Mutating an antibody Fv against a Treponema DUF2764 family protein

The antibody covers a mostly helical surface on a DUF2764 family protein from Treponema sp. The heavy chain reaches a helix end and the loop that follows it, the light chain lies across two further helices, and heavy CDR-H3 sits between these regions.

Target sequence, possibly a single domain of the protein: MSFYYLMSQLPYFSLSQSSPLPITESYFLELAERNLNEAQLKTLKNISLVPEKKPREIDSSFLTAYYAWERDLRFVLGQIRGQRLKKDFSVPNNLSQSFEILSIARTATGFESPLEAEQFLNEQRFLAIKKLQPMDYFSLDSVYAYGLQLKLALRIKQFNEEAGLAEYRSMYDTILGESK

Starting heavy and light variable domains: VH: DVQLQESGPSLVKPSQTLSLTCSVTGDVSKAGILSWIRKFPGNRLEYMGYVDGDGDAVYNPSLKSRISITRDTSKNQYYLDLNSVTTEDTATYYCANFALNYWGQGTLVTVSA VL: DIVLTQSPATLSVTPGNSVSLSCRASQSVSTFLHWYQQKSHESPRLLIKAISYRASGIPSRFSGSGSGTDFTLSINSVETEDFGMYFCQQGASFPYTFGGGTKLEIK

Co-folded model of the target and the binder:
Amino acid sequence: MSFYYLMSQLPYFSLSQSSPLPITESYFLELAERNLNEAQLKTLKNISLVPEKKPREIDSSFLTAYYAWERDLRFVLGQIRGQRLKKDFSVPNNLSQSFEILSIARTATGFESPLEAEQFLNEQRFLAIKKLQPMDYFSLDSVYAYGLQLKLALRIKQFNEEAGLAEYRSMYDTILGESK
Amino acid sequence: DVQLQESGPSLVKPSQTLSLTCSVTGDVSKAGILSWIRKFPGNRLEYMGYVDGDGDAVYNPSLKSRISITRDTSKNQYYLDLNSVTTEDTATYYCANFALNYWGQGTLVTVSA
Amino acid sequence: DIVLTQSPATLSVTPGNSVSLSCRASQSVSTFLHWYQQKSHESPRLLIKAISYRASGIPSRFSGSGSGTDFTLSINSVETEDFGMYFCQQGASFPYTFGGGTKLEIK
């Protein structure tokens, strides 16, 4: 099954986000509605950056792989924050992926700024999607990958706007000398 | 923030065990997984290994069974033991956190007859 | 073990000029390449984490770039306090390894 008409209408974008995103999530879903069947569209609408704690059976090898990767990342992050490096992951089938996840988690926990740590993690999530996405750009899993990348880019833009606001408020409070 | 400080003898004879202590103060949670690194004469740095909060350690294969890294949770102290030292183990020894963004001041250990 | 080769070994510069330090890995280290400064009688100080993230308190004249196997630390308008040793470090594969260092000295 080929999704050529859908995918050929989708603009390219990157995480370098000083510029507006070239497409909204609502417009993307409108295009998808014309090209996906009811089950496929339901799967697309249920895509989340935060996987459910309990894995569900999903008819997508890409989404299954990405959610496993994200669960493993969150697990290793929790282990390092809890100061315990148990050698047992939930899915130890890919040794190179296990080393990559450890390197990401180790690096993230070394940031003093939670804002920089989250920015680094989101960049790694984007790279993971690119690594896991299918070779066939017109496949159904490529549609799901695009949707997940778009959702991630929107989160990054929103996060940076919130960080900017927090920095401005801190400067404002310092200038006013905490009027008390 | 967290402070790390190495202590131990500055001179060790060949064939003996080099034993060092890393004392952690301040926000000790930032150094709960603790690394040891050494710097040889000539500016070569070597990552020796780390120990986690449960006392499980991972060692550089180059040190094989000569190395032991341990901890005492009640004292916030971490220990390095290096057995059967030679003059080639002369170096400045550092403790650091897992991500290597907090370092101790370093202690020079000379191995000499 | 992943070998990190730094060049040049020594770099002489007049304060106010800009320099670039090179680090080349024997295989890809992905984004897990970090830069440290070490002045005489001091411990290493983290400058740049994950290629391009400046550590807290590091001046904006320091920047990092590169990808995969080829990395660069740039110092724009070198100041007298910048002289010392610079090391790259990979966190991609255990055992973690360091480059041989670049000594930055006054011309």
């Amino acid at each position: 099954m080929s999704f050529y008409y859908l995918m050929s209408q989708l603009p390219y974008f990157s995480l370098s986000q000083s510029s507006p995103l070239p497409i909204t999530e609502s417009y993307f879903l409108e295009l998808a509605e014309r090209n996906l069947n009811e089950a496929q569209l339901k799967t697309l609408k249920n895509i989340s950056l935060v996987p459910e704690k309990k894995p569900r059976e999903i008819d997508s090898s890409f989404l299954t792989a990405y959610y496993a990767w994200e669960r493993d990342l969150r697990f290793v992050l929790g282990q390092i924050r809890g100061q315990r490096l148990k050698k047992d992951f939930s899915v130890p089938n890919n040794l190179s992926q296990s080393f990559e996840i450890l390197s990401i988690a180790r690096t993230a926990t070394g940031f003093e700024s939670p804002l920089e740590a989250e920015q680094f993690l989101n960049e790694q999530r984007f790279l993971a999607i690119k690594k896991l996405q299918p070779m066939d750009y017109f496949s159904l899993d490529s549609v799901y990958a695009y949707g997940l990348q778009l959702k991630l880019a929107l989160r990054i833009k929103q996060f940076n706007e919130e960080a900017g606001l927090a920095e401005y408020r801190s400067m404002y409070d310092t200038i006013l000398g905490e009027s008390k | 923030d967290v402070q790390l400080q190495e202590s131990g003898p500055s001179l060790v004879k060949p064939s003996q065990t080099l034993s060092l202590t890393c004392s952690v103060t301040g926000d000790v949670s930032k150094a709960g997984i603790l690394s040891w690194i050494r710097k040889f004469p000539g500016n070569r740095l070597e990552y020796m290994g780390y120990v986690d909060g449960d006392g499980d350690a991972v060692y550089n294969p180059s040190l094989k069974s000569r190395i032991s890294i341990t901890r005492d949770t009640s004292k916030n102290q971490y220990y390095l033991d290096l057995n059967s030292v030679t003059t080639e183990d002369t170096a400045t020894y550092y403790c650091a956190n897992f991500a290597l963004n907090y370092w101790g001041q370093g202690t020079l250990v000379t191995v000499s007859a | 073990d992943i070998v990190l080769t730094q060049s040049p070994a020594t770099l002489s510069v007049t304060p106010g000029n800009s320099v670039s330090l090179s680090c080349r890995a024997s295989q890809s280290v992905s984004t897990f390449l970090h830069w440290y400064q070490q002045k005489s009688h001091e411990s290493p100080r983290l400058l740049i984490k994950a290629i391009s993230y400046r550590a807290s308190g590091i001046p904006s004249r320091f920047s990092g770039s590169g990808s995969g196997t080829d990395f660069t630390l740039s110092i724009n308008s070198v100041e007298t306090e910048d002289f010392g040793m610079y090391f790259c470090q990979q966190g991609a594969s255990f055992p973690y390894t360091f480059g041989g260092g670049t000594k930055l000295e006054i011309k």

Structures and effects on binding all come from a model's predictions, and none is measured. Numbering runs sequentially along each chain. Antibody residues are labelled heavy or light, and all others belong to the target.

1. Changing heavy Phe98 to Lys and light Gly91 to Ala is predicted to impair binding severely. In CDR-H3, heavy Phe98 lies against target Ile80, Leu85 and Arg106, while the backbone of light Gly91 in CDR-L3 hydrogen-bonds to Ser103. The mutant has no reliable placement. Lysine probably suits this site poorly, bringing positive charge beside two hydrophobic residues and an arginine.

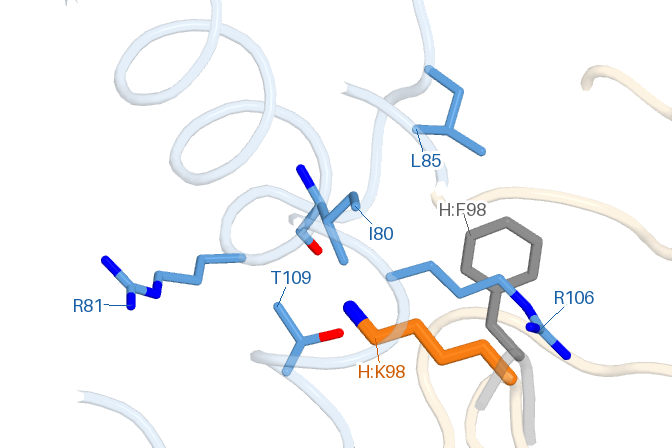
Heavy Phe98 to Lys, laid onto the earlier pose, with the old side chain gray, the new one orange, and target residues including Ile80, Leu85 and Arg106 blue. These views use one predicted model apiece and draw its polar contacts as dashes; the text follows the consensus of the predictions, so the two can differ.

2. With heavy Asp52 to Met, heavy Phe98 to Tyr and light Tyr96 to His, the mutant is expected to be a much weaker binder. Heavy Asp52 in CDR-H2 rests on target Arg84 and hydrogen-bonds to the Leu85 backbone, a bond methionine is ill suited to make. Tyrosine adds a hydroxyl in hydrophobic surroundings, and histidine shrinks the light CDR-L3 ring that meets Arg106. The model settles on no pose, and any of these could be responsible.

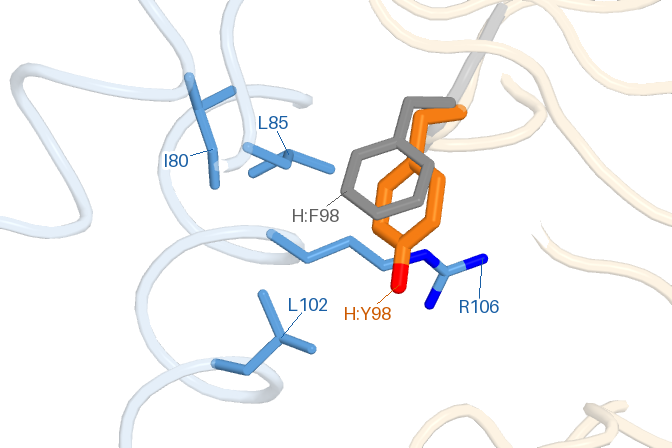
Heavy Phe98 to Tyr, overlaid near target Ile80, Leu85, Leu102 and Arg106.

3. Heavy Phe98 to His, light Thr31 to Trp and light Tyr53 to Thr make the antibody far less likely to bind, by the model. Light Thr31 in CDR-L1 hydrogen-bonds to target Gln124, and light Tyr53 in CDR-L2 covers Phe111 and Phe120 while bonding to Glu123. No dependable complex emerges. All three replacements of heavy Phe98 add polarity, which may be their shared fault, though none comes alone.

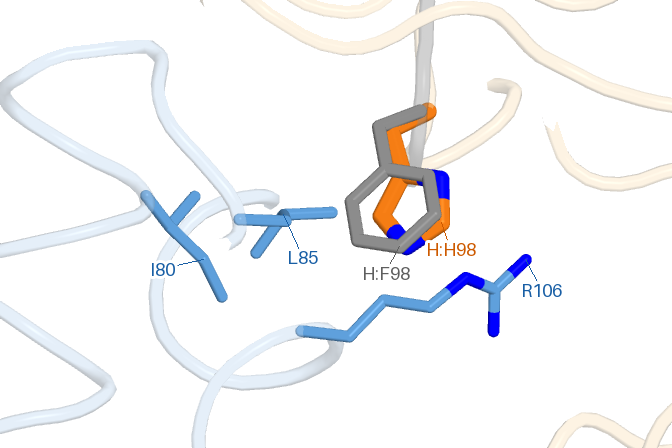
Heavy Phe98 to His, overlaid beside target Ile80, Leu85 and Arg106.

4. This mutant combines heavy Ile33 to Leu, heavy Asn101 to Asp and light Tyr96 to Asn, and is predicted to impair binding greatly. Heavy Ile33 in CDR-H1 contacts target Ile80 and Gln83, and heavy Asn101 bonds to the Gly110 backbone. The new pose is uncertain. Leucine branches differently, aspartate cannot donate to a backbone carbonyl, and asparagine offers Arg106 no ring.

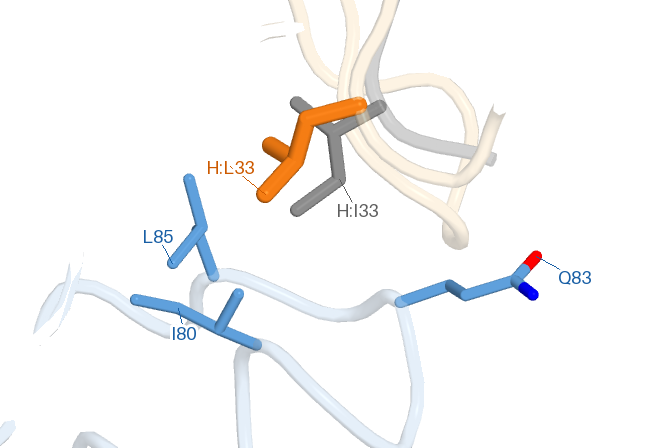
Heavy Ile33 to Leu, overlaid near target Ile80, Gln83 and Leu85.

5. Mutating heavy Asp54 to Trp and light Ala92 to His is expected to give a far weaker binder. In CDR-H2, heavy Asp54 lies against target Arg84, whereas the tryptophan reaches Phe75 and Lys87 and bonds to the Leu85 backbone. Light His92 keeps the backbone hydrogen bond to Ser103. The antibody shifts, suggesting that the added bulk does not fit the original arrangement.

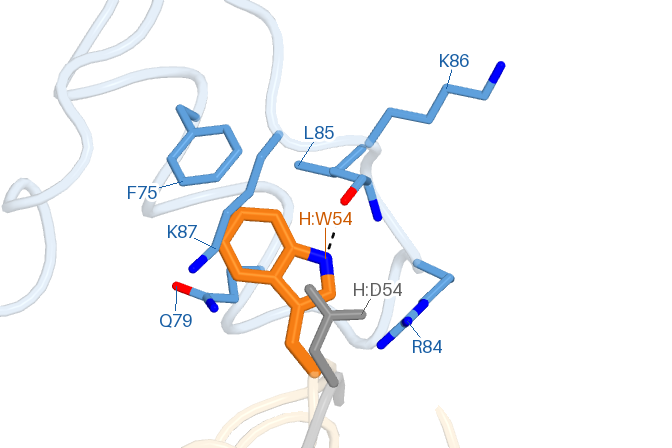
Heavy Asp54 to Trp near target Phe75, Arg84, Leu85 and Lys87, with the old antibody laid onto the new pose.

6. By the model, heavy Asp52 to Met with light Ala50 to Gln is much less likely to bind. Light Ala50 in CDR-L2 sits against target Phe120, where a longer, polar side chain may not fit. The methionine again removes the carboxylate beside Arg84 and Leu85, and no convincing pose is found.

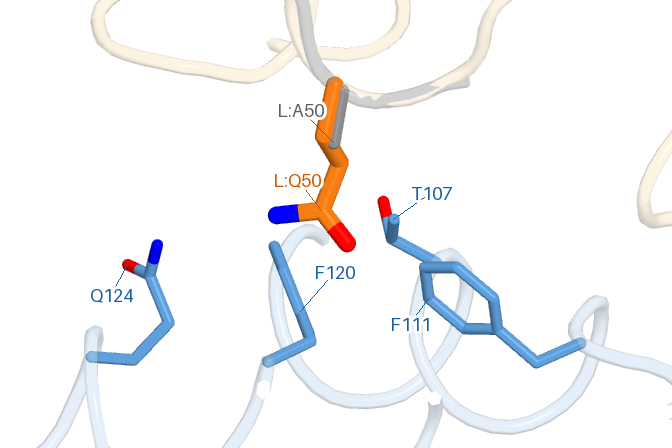
Light Ala50 to Gln, overlaid among target Thr107, Phe111, Phe120 and Gln124.

7. Light Ala92 to Ser and light Phe94 to Leu leave predicted binding about the same. The small serine preserves the backbone bond to target Ser103, and light position 94 makes no lasting target contact with either side chain. Heavy Tyr102 loses its packing against Glu112, and light Lys49 against Thr107, at little apparent cost. Neither mutation is kept.

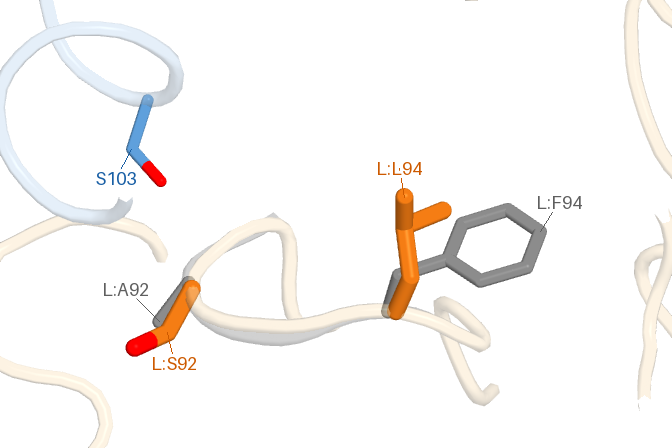
Light Ala92 to Ser and light Phe94 to Leu, shown with target Ser103.

8. A much weaker binder is expected from heavy Tyr50 to Val and light Tyr96 to Lys. These tyrosines lie against target Leu85 and Arg106, respectively, and without them the model cannot place the antibody reliably. Valine may be too short to reach Leu85, and lysine may repel Arg106.

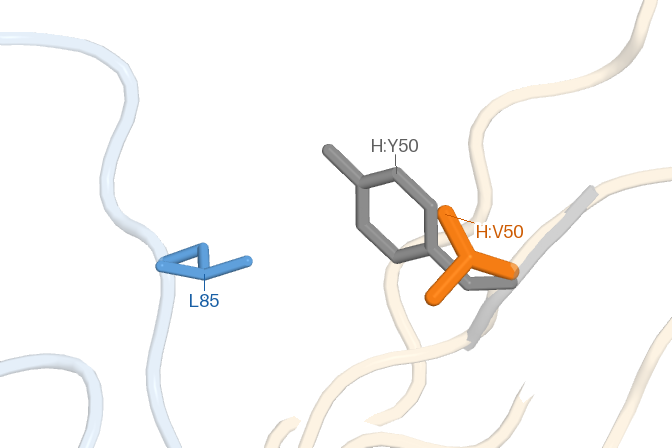
Heavy Tyr50 to Val, overlaid beside target Leu85.

9. Light Phe32 to Pro together with light Gly91 to Ala is predicted to impair binding. In CDR-L1, the phenylalanine covers target Ser103 and Ile104, but proline reaches only Ser103. Light Ala91 retains the backbone bond to Ser103. New packing of light Thr31 on Gln124 and light His34 on Thr107 apparently does not compensate, and heavy Tyr102 stops packing against Glu112. Since a pose survives with light Ala91, heavy Lys98 becomes the likelier cause of trouble in mutant 1.

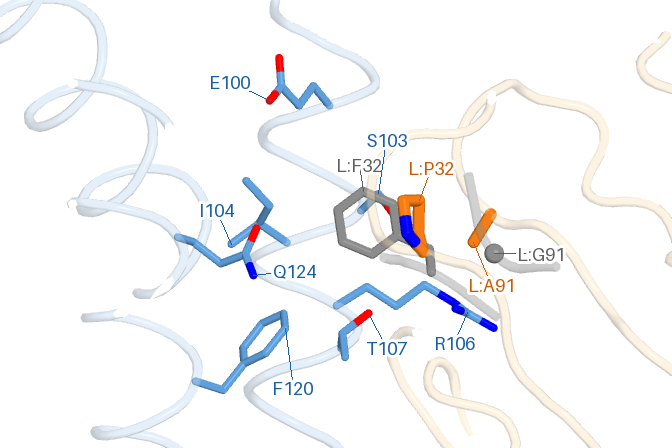
Light Phe32 to Pro and light Gly91 to Ala near target Ser103, Ile104 and Thr107.

10. The mutant carrying light Arg54 to Asp and light Ala92 to Thr is far less likely to bind, according to the model. Light Arg54 only grazes target Glu116, but aspartate would set like charges near each other. Branched threonine may crowd the backbone bond to Ser103. With no trustworthy pose, both explanations remain tentative.

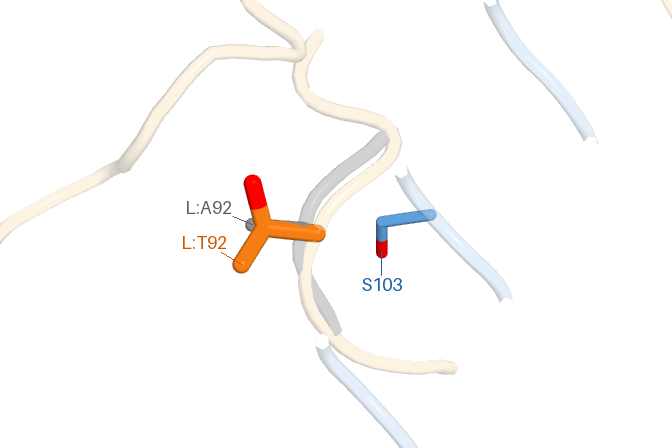
Light Ala92 to Thr, overlaid beside target Ser103.

11. Heavy Ile33 to Pro and light Tyr53 to Val are predicted to impair binding sharply. The model finds no stable placement. Proline may distort the loop facing target Ile80 and Gln83. Valine, like threonine earlier, probably lacks the reach to cover Phe111 and Phe120, and it cannot bond to Glu123.

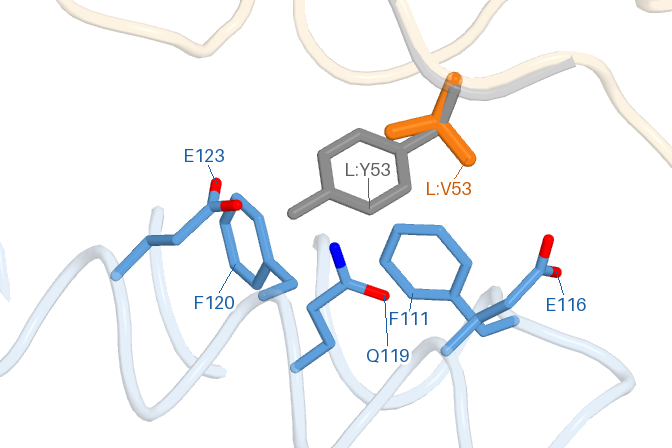
Light Tyr53 to Val, overlaid near target Phe111, Phe120 and Glu123.

12. Introducing heavy Tyr102 to Trp, light Phe32 to Gln and light Tyr96 to Ala is expected to yield a much weaker binder. The tryptophan only brushes target Glu112, losing the tyrosine's hydrogen bond. Light Gln32 stays on Ser103 and bonds to Thr107 but leaves Ile104, and light Ala96 no longer reaches Arg106. That arginine gains a bond to the light Gly91 backbone and loses one to the heavy Phe98 backbone. The new polar contacts seem a poor exchange for aromatic packing.

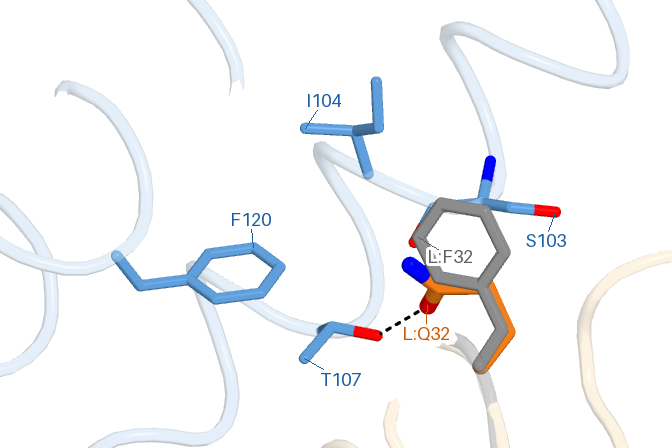
Light Phe32 to Gln near target Ser103, Ile104 and Thr107, with the old antibody laid onto the new pose.

13. With heavy Ile33 to Arg, heavy Asp56 to Trp and light Ala92 to Gln, binding is far less likely, by the model. No credible pose results. Arginine puts a long, charged chain by target Ile80, and tryptophan replaces a residue in marginal contact with Lys87. Glutamine, like histidine and threonine, may be too large for light position 92 beside Ser103.

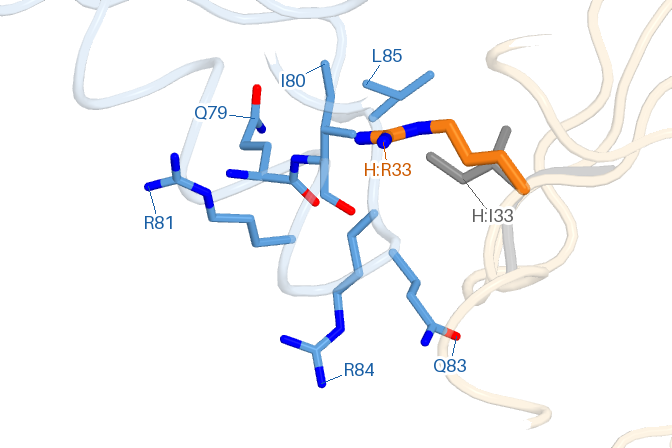
Heavy Ile33 to Arg, overlaid near target Ile80, Gln83, Arg84 and Leu85.

14. Heavy Ala99 to Phe, heavy Leu100 to Gly and light Thr31 to Leu are predicted to improve binding. The CDR-H3 alanine hardly reaches target Arg106 and Gly110, whereas phenylalanine packs against both and Thr107, plausibly filling space over the bare helical glycine. Heavy Gly100 gives up a faint Arg106 contact and may make room for the ring. Light Leu31 loses the Gln124 hydrogen bond, only skimming Gln124 and Leu127. Packing of heavy Tyr102 on Glu112 and light Lys49 on Thr107 also goes. All three mutations carry forward as the best design so far.

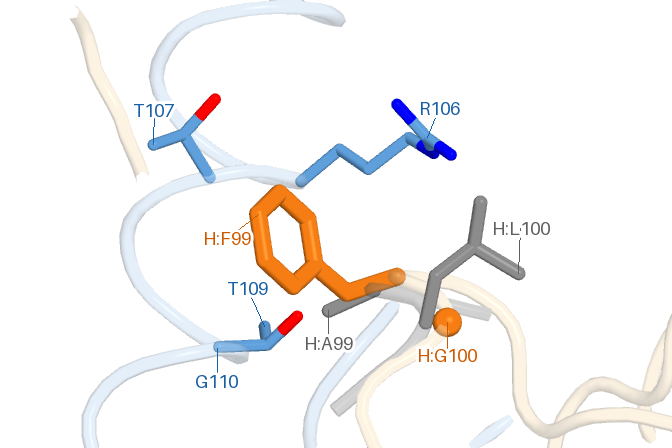
Heavy Ala99 to Phe and heavy Leu100 to Gly beside target Arg106, Thr107, Thr109 and Gly110.

15. Against that design, heavy Asp52 to Pro with light Ala50 to Leu is expected to be a far weaker binder. The pose becomes unreliable. Proline, like methionine, cannot replace the aspartate's bond to the target Leu85 backbone. Leucine is hydrophobic yet fares no better than glutamine beside Phe120, so size may matter there, although both accompany the loss of heavy Asp52.

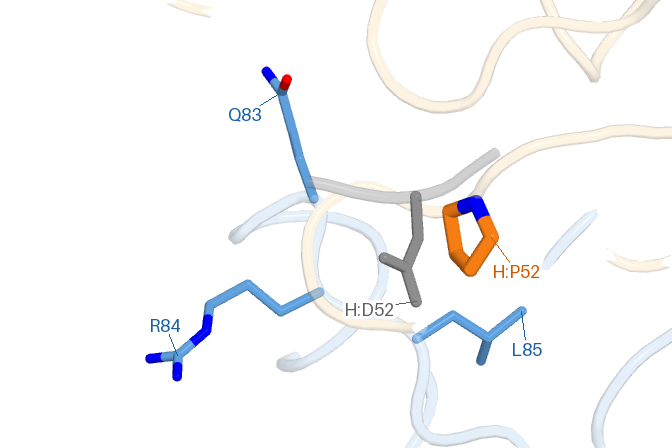
Heavy Asp52 to Pro, overlaid near target Gln83, Arg84 and Leu85.

16. Heavy Asp54 to Gly and light Leu31 to Ser make the antibody more likely to bind, by the model. Serine restores the hydrogen bond to target Gln124. Glycine trades packing on Arg84 for glancing contact with Gln83 and Arg84, so the contacts show no gain there, though it might ease the CDR-H2 turn. Both mutations enter the best design so far.

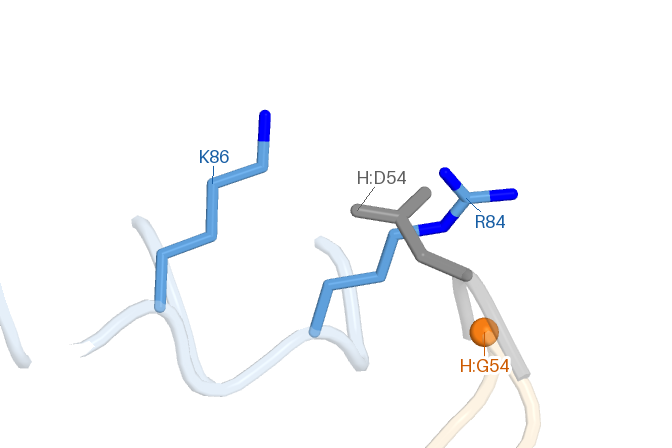
Heavy Asp54 to Gly near target Arg84 and Lys86.

17. Reverting heavy Phe99 to Ala and light Ser31 to Thr is predicted to impair binding greatly. Threonine keeps the bond to target Gln124. Alanine loses the packing on Arg106, Thr107 and Gly110 and a backbone bond to Arg106, retaining only faint contacts. Heavy Asn101 regains Gly110, but heavy Ser29 loses its backbone bond to Gln83, and heavy Ile33 and Tyr50 leave Leu85. The missing ring is the likelier cause, though it is not tested alone.

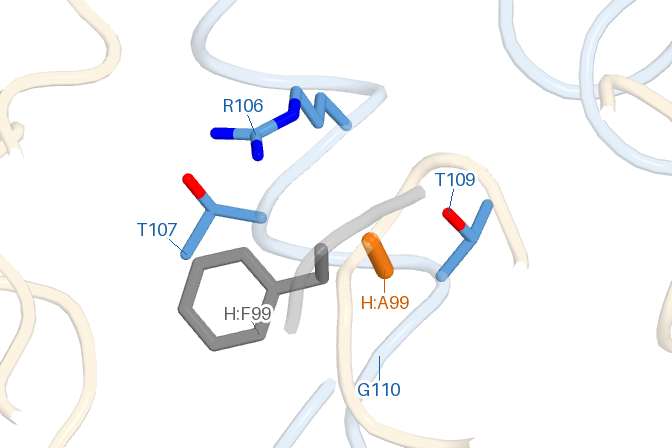
Heavy Phe99 to Ala beside target Arg106, Thr107, Thr109 and Gly110.

The best design overall is mutant 16, which has a confidently modelled interface and is expected to be a stronger binder than the start. It carries heavy Asp54 to Gly, heavy Ala99 to Phe, heavy Leu100 to Gly and light Thr31 to Ser.

Final sequences: VH: DVQLQESGPSLVKPSQTLSLTCSVTGDVSKAGILSWIRKFPGNRLEYMGYVDGGGDAVYNPSLKSRISITRDTSKNQYYLDLNSVTTEDTATYYCANFFGNYWGQGTLVTVSA VL: DIVLTQSPATLSVTPGNSVSLSCRASQSVSSFLHWYQQKSHESPRLLIKAISYRASGIPSRFSGSGSGTDFTLSINSVETEDFGMYFCQQGASFPYTFGGGTKLEIK

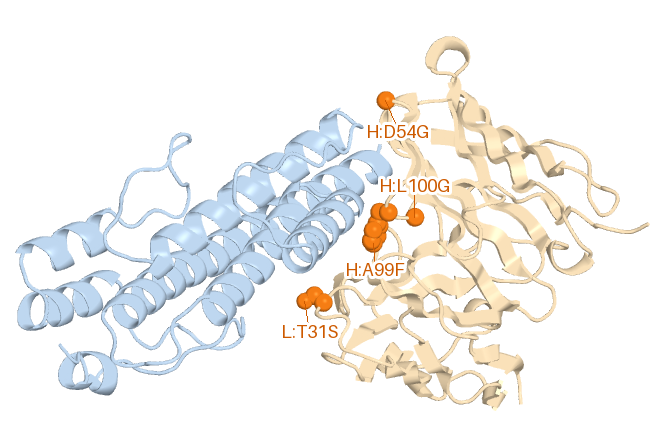
The final complex, with the target pale blue, the antibody pale orange and side chains that differ from the start as orange spheres.

For this target, the predictions favor aromatic cover around Arg106: heavy Phe98 toward Leu85 and Leu102, heavy Phe99 over Thr107 and Gly110 with heavy Gly100 alongside, and light Tyr96 against the arginine. At the Gln83 to Leu85 loop, they favor packing from heavy Ile33 and Tyr50, a hydrogen bond from heavy Asp52, and glycine at heavy 54. Elsewhere they favor light Phe32 on Ile104, light Tyr53 across Phe111, Phe120 and Glu123, and hydroxyls from light Ser31 to Gln124 and heavy Tyr102 to Glu112.

Small residues appear to suit light 50, against Phe120, and light 91 and 92, whose backbones bond to Ser103. The predictions argue against bulk at those sites, positive charge beside Arg106, polar replacements for heavy Phe98, and shrinking the contacting rings. Every mutant changes several residues, so each single-position preference is an inference.